Nanobody variants against the iron transporter FeoA

The surface this nanobody covers on FeoA from Endozoicomonas joins a helical patch, where nonpolar and charged side chains mix, to the edge of a beta strand. The binder's CDR2 loop runs along the strand, and all three CDR loops meet the helical patch. Every structure and binding effect here is a prediction from evaluating modelled interfaces, and none is measured.

Target sequence: MTVTLGDLQTGEKAQVSAFKKAGSAYRRKLLAMGLTPGTCFTVCRVAPLGDPIQLQVRGFQLSLRRHEAAAVEVTRL

Starting nanobody: QLQLVESGGGLVQAGGSMRLSCAASRNTSYLVTGWHRQAPGKQRELVAKILGSITAYADSVKGRFTISRDNTKNTVYLQMNSLKVEDTAVYYCAAGPTFTTFDYWGQGTQVTVSS

The predicted pose of the binder on its target:
Amino acid sequence: MTVTLGDLQTGEKAQVSAFKKAGSAYRRKLLAMGLTPGTCFTVCRVAPLGDPIQLQVRGFQLSLRRHEAAAVEVTRL
Amino acid sequence: QLQLVESGGGLVQAGGSMRLSCAASRNTSYLVTGWHRQAPGKQRELVAKILGSITAYADSVKGRFTISRDNTKNTVYLQMNSLKVEDTAVYYCAAGPTFTTFDYWGQGTQVTVSS
């Protein structure tokens, strides 16, 4: 059972483990913006319709779309 | 080879708003583009960055600043609202391939927030 960043709710903490093959179009952008394997984060806000999703990463807050979040496999912490 | 030109800086009262522009000499939509600032006696710090629909903000400006991009004009904007005296700094536009690799920098534009 694979958990993605898109499955998380406000307040959850997780660590990036991998990117899904189906999401390869977003992988470069996510990596370039600092969401790399091993990165820990907290979900700060999920908008009412599930998009966008706001994360706290060390030193900055990152906002991404639901379809981008669905491409990120995570481990709940 | 890639040139970045900032505009829009100046003097503004606390609580006010200001919009900075960063015009690029060619297409930068594939690069991480964003704004850094440096206040006197402090280290340069990231303010905001954008790549596609993904945005990131320093904690100190989240909720007050908005970064956006107009691909038809090769221009990135920083809308700054609810300005505070501590936002006073030289603001630099920067672009590069990754979040830690900013190869291209503008000359900077001064933003001064008076109380």

Residues are numbered sequentially along each chain, without an antibody numbering scheme. Swaps are always in the binder, and each design is built from the running best and compared with it.

Problem: In CDR2, I50 grazes target M33, while I54 nestles among target K29, L30, M33 and E68. What do I50M and I54Y do together?

Solution: The calculation strongly disfavors them and finds no reliable binding pose. Tyrosine may be too bulky for the isoleucine's site, but either swap could be responsible.

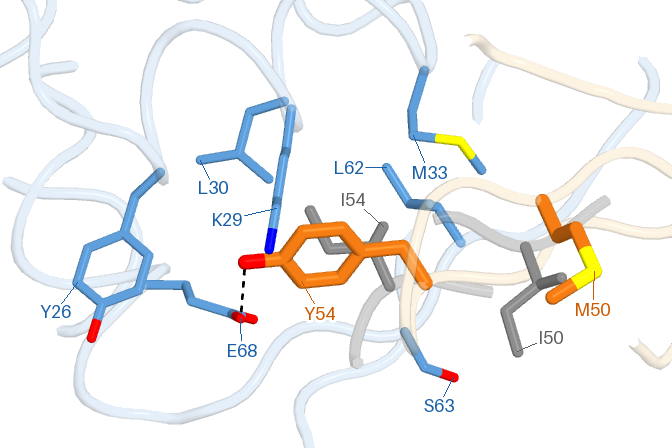
I50M and I54Y near target K29, L30, M33 and E68, with old side chains gray, new ones orange and target residues blue. Each close-up shows one of several predicted models, with close polar atoms joined by dashes; the text counts only contacts that most of the models share.

Problem: Y30 in CDR1 hydrogen-bonds through its backbone to target R28, and A56 in CDR2 rests against target F60 and L62. How does Y30E with A56V fare?

Solution: The predicted effect is strongly negative, and the binder's placement becomes uncertain. Branched valine might crowd the target strand, though this pair cannot separate the two swaps.

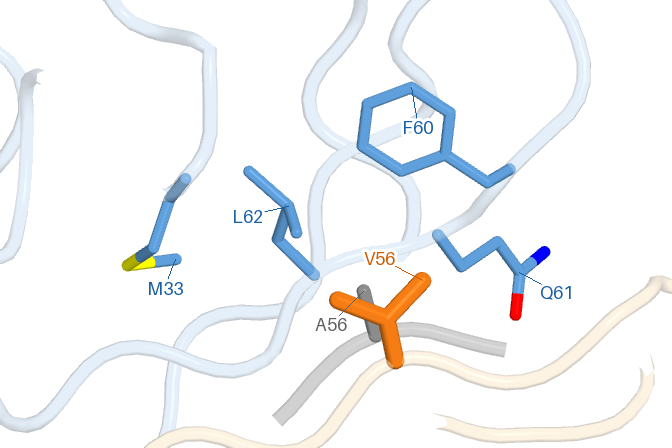
A56V beside target M33, F60, Q61 and L62.

Problem: Y30D changes the residue bonded to target R28, and P97V replaces a CDR3 proline that brushes target A32. What follows?

Solution: The calculation is essentially indifferent. D30 keeps the backbone bond, which plausibly needs no aromatic ring. V97 makes no lasting contact, and binder K49 loses its hydrogen bond to the target M33 backbone. The start remains the running best.

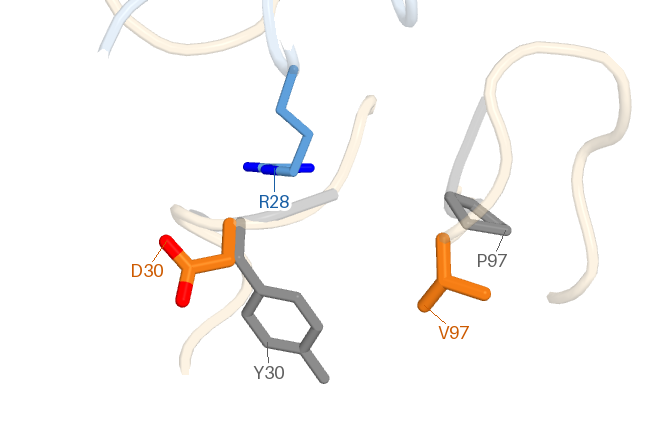
Y30D and P97V, shown with target R28.

Problem: In CDR2, G52 lies at the edge of target K29, and T55 pairs backbone to backbone with target S63. What is expected of G52W with T55I?

Solution: The modelled interface deteriorates sharply, leaving no trustworthy pose. Tryptophan may disturb a turn that relies on glycine's flexibility, or threonine may be hard to replace beside the strand.

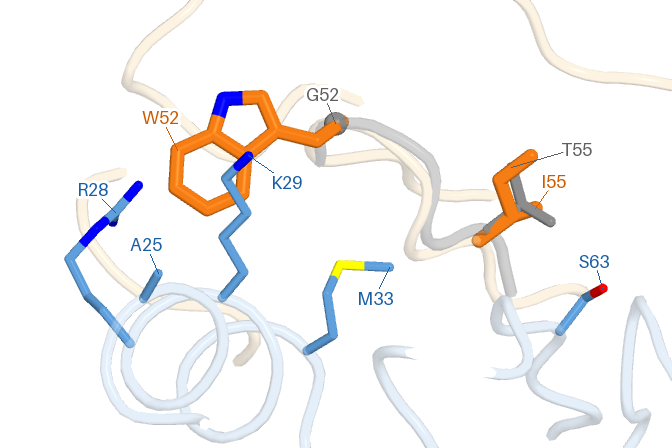
G52W and T55I laid onto the earlier design's pose, with target R28, K29, M33 and S63.

Problem: In CDR3, T98 skims target A32, and T101 has no consistent partner. How do T98H and T101R compare with the running best?

Solution: The design is favored and becomes the running best. H98 lightly touches target L31 and A32, while R101 has no steady contact. Binder F99 gains contact with target R58, and binder D59 loses its hydrogen bond to target Q56. These shifts do not clearly explain the gain.

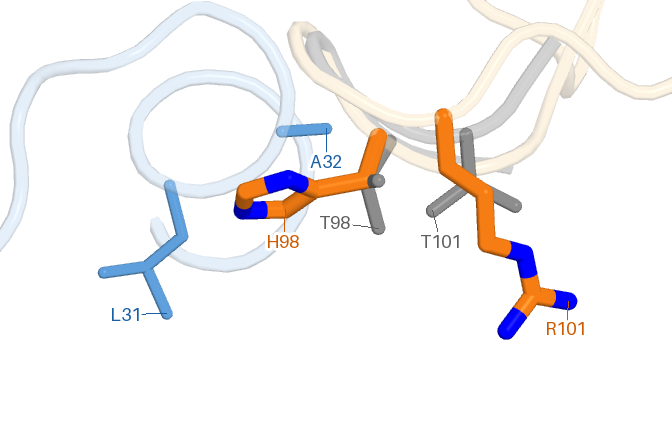
T98H and T101R, shown with target L31 and A32.

Problem: T55 holds target S63 through a bond between backbones. What does T55Q do alone?

Solution: The predicted effect is negative. The backbone bond survives, binder I54 reaches target L64 and binder D59 regains target Q56, while binder F99 leaves target R58. Threonine's preference for an extended backbone may support the strand pairing better than glutamine does.

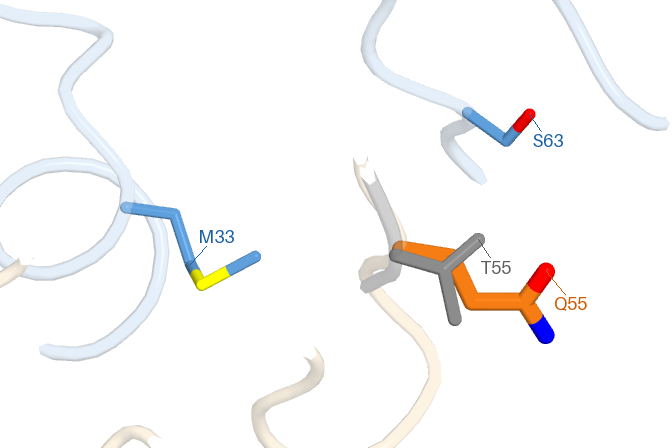
T55Q beside target M33 and S63.

Problem: F99 shares a backbone hydrogen bond with target A32 and lies against A32, M33, G34 and R58. What comes of F99L?

Solution: The calculation disfavors it. Leucine keeps the bond but packs only against target A32. Binder K49 loses its bond to target M33, while binder D59 recovers target Q56. Leucine may give up the ring's contacts without offering different chemistry in return.

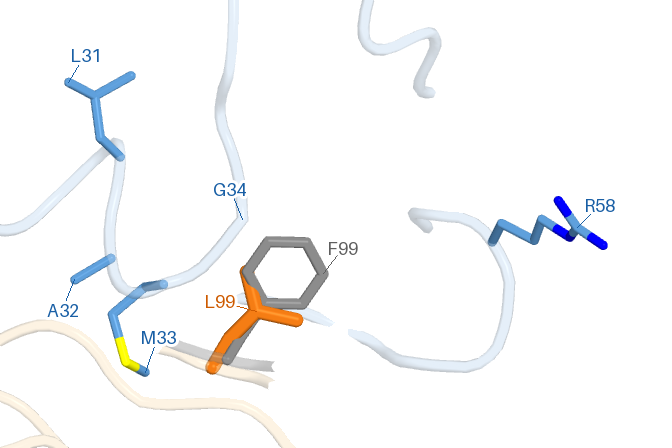
F99L among target A32, M33, G34 and R58.

Problem: I54 now contacts target K29, L30, M33 and L62, and F99 covers the patch around target A32. What happens with I54F and F99V?

Solution: The modelled interface deteriorates greatly, with no dependable pose. A ring at binder position 54 may again be too large, although valine at 99 could also contribute.

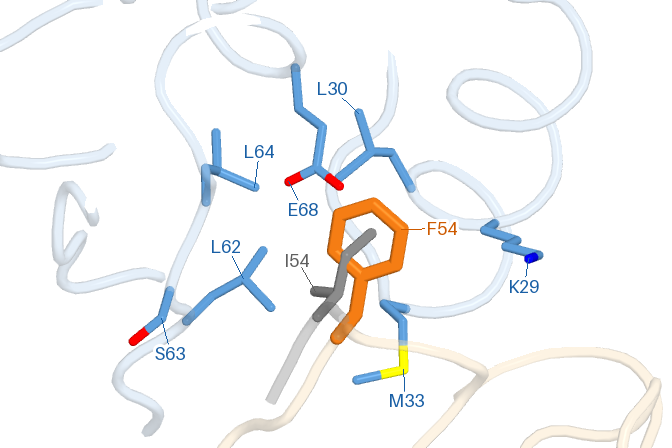
I54F among target K29, L30, M33, L62 and E68.

Problem: V32 in CDR1 leans on target A32 and M33, and A56 on target L62. How does the pair V32F and A56F fare?

Solution: It is heavily disfavored, and the binder cannot be placed with confidence. Both small side chains already meet the target, so one or both rings probably lack room.

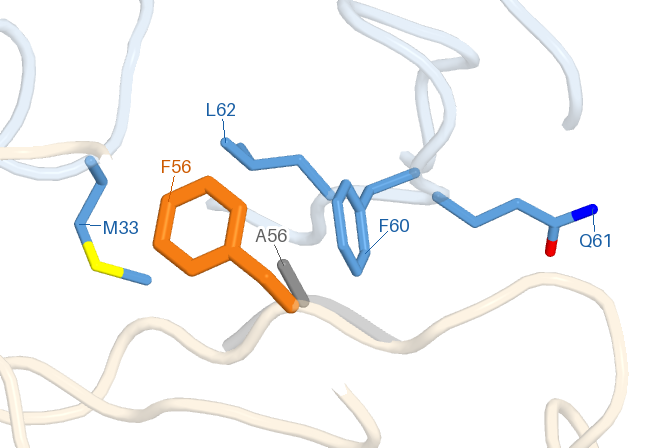
A56F laid onto the earlier design's pose, with target M33, F60, Q61 and L62.

Problem: I54 sits against the nonpolar target residues L30, M33 and L62, as well as K29. What does I54Q do?

Solution: The predicted effect is large and negative, and no convincing pose remains. This single swap shows that the position matters, probably because burying a polar amide among nonpolar groups is costly.

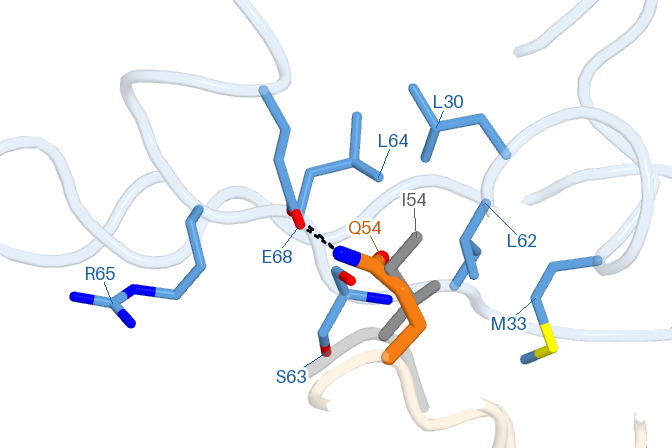
I54Q among target L30, M33, L62, L64 and E68.

Problem: H98 makes only glancing contact with target L31 and A32. What is the effect of H98S?

Solution: The prediction hardly moves, and H98 stays. Serine grazes target A32. Contact with target F60 passes from binder L46 to A56, binder D59 regains target Q56, and binder F99 loses target R58. The histidine ring appears dispensable.

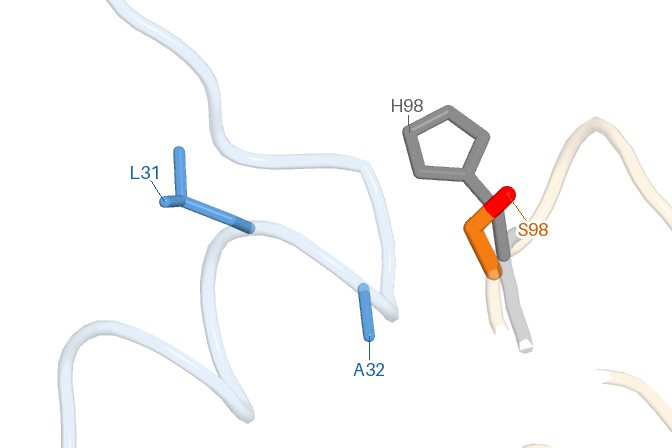
H98S beside target L31 and A32.

Problem: The backbone of Y30 bonds to target R28, and L51 in CDR2 lies over target K29 and M33. What do Y30P and L51Y bring?

Solution: The calculation strongly disfavors the pair. P30 loses the backbone bond, although Y51 bonds to target R28 and contacts K29, A32 and M33. Binder D59 regains target Q56, and binder F99 leaves target R58. Proline may distort CDR1, or tyrosine may fit awkwardly despite its added contacts.

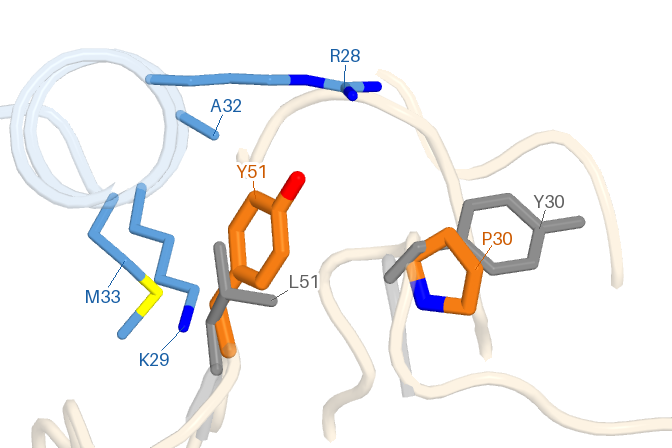
Y30P and L51Y near target R28, K29, A32 and M33.

Problem: I54 touches the positively charged target K29 along with L30, M33 and L62. How does I54D fare?

Solution: The modelled interface deteriorates severely, and its pose is unresolved. Aspartate would probably have to shed water in a largely nonpolar site, close to the like charge of target E68.

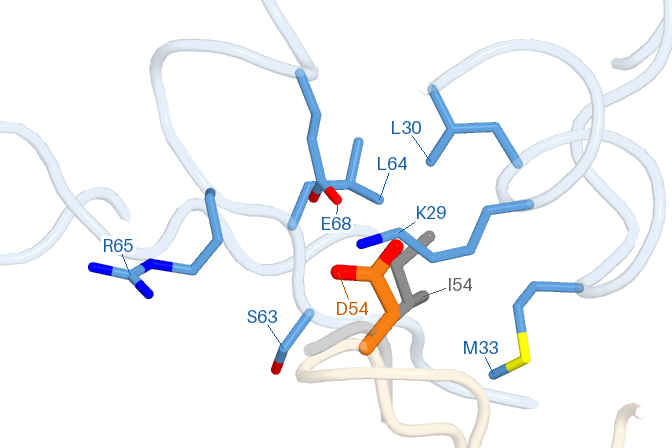
I54D among target K29, L30, M33, R65 and E68.

Problem: F99 spans target A32, M33, G34 and R58, with its backbone bonded to A32. What does F99D do?

Solution: The predicted effect is positive, giving a new running best. D99 keeps the backbone bond and still meets target A32 and M33. Binder K49 and A56 gain contact with target F60, and binder D59 bonds to target Q56 again. A negative charge may suit the nearby target arginines, or the binder may settle better against the strand, but no salt bridge from D99 appears.

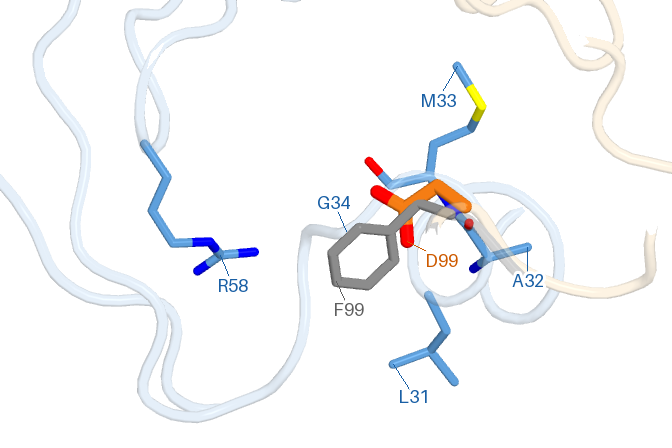
F99D among target A32, M33, G34 and R58.

Problem: A56 presses against target F60 and L62. What happens when A56G removes its methyl group?

Solution: The modelled interface improves, and the swap joins the running best. G56 only brushes target M33, F60, Q61 and L62, and binder I54 loses contact with target L62. The contacts alone do not explain the gain. Perhaps glycine lets the backbone lie along the target strand with less strain.

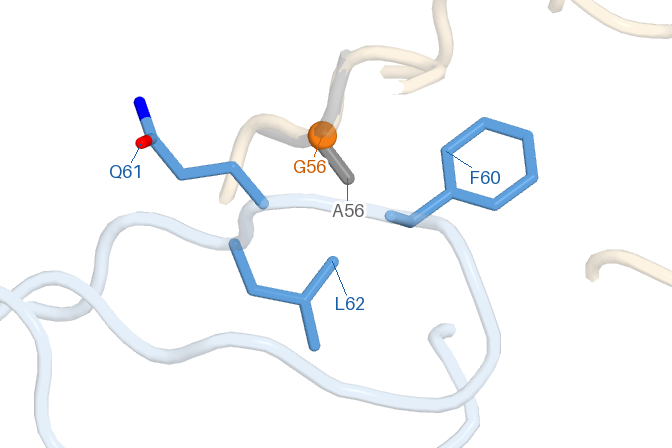
A56G beside target F60, Q61 and L62.

Problem: I54 now meets target K29, L30, M33, L64 and E68. What is expected of I54V?

Solution: The predicted effect is about neutral, so I54 stays. Valine retains only target K29 and M33, while binder S53 gains a hydrogen bond to target K29. Keeping a branched, nonpolar side chain seems to matter more than keeping every contact.

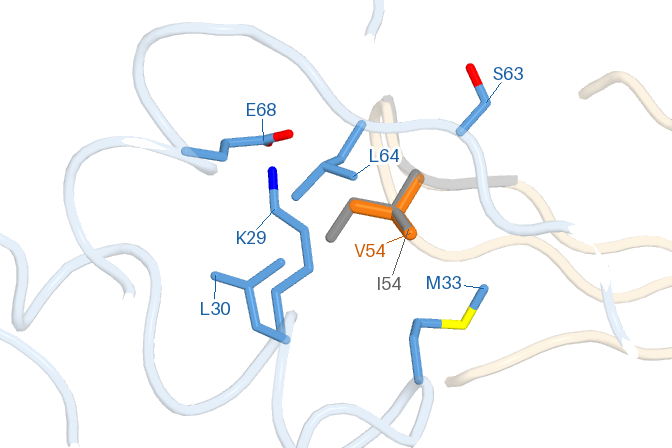
I54V among target K29, L30, M33, L64 and E68.

Problem: H98 now rests against target A32. What does H98T, a return to the starting residue, do?

Solution: The calculation finds little difference, and the running best stands. Threonine rests against target A32 too. This suggests that T101R supplies the earlier paired gain, though it is never tested alone and the surrounding sequence has since changed.

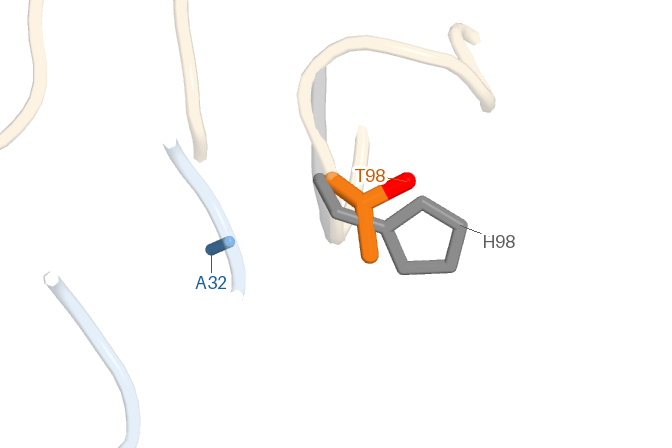
H98T beside target A32.

The overall best design carries A56G, T98H, F99D and T101R. The calculation favors it greatly over the start and models its interface with confidence.

Final nanobody: QLQLVESGGGLVQAGGSMRLSCAASRNTSYLVTGWHRQAPGKQRELVAKILGSITGYADSVKGRFTISRDNTKNTVYLQMNSLKVEDTAVYYCAAGPHDTRFDYWGQGTQVTVSS

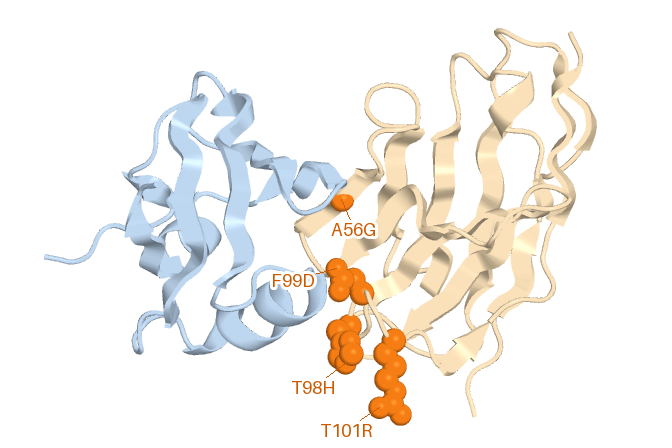
The whole final complex, with the target pale blue, the binder pale orange and side chains that differ from the start as orange spheres.

The predictions favor a binder that covers target M33 and its helical neighbors with nonpolar side chains, here V32, L51 and I54. Binder position 54 has the clearest requirement: isoleucine or valine serves, while glutamine and aspartate are strongly disfavored. Along the strand, binder T55 and Y57 pair with the backbones of target S63 and Q61, with threonine preferred over glutamine at 55 and glycine over alanine at 56. Hydrogen bonds from binder Y30, K49, S53 and D59 to target R28, M33, E68 and Q56, respectively, surround this core.

In CDR3, the predictions favor aspartate at 99 over phenylalanine, and both over leucine. Position 98 accepts histidine, serine or threonine, and arginine at 101 may help without a steady contact. They also argue against aromatic rings at binder positions 32, 51, 52, 54 and 56 and proline at 30, although those warnings rest on paired swaps.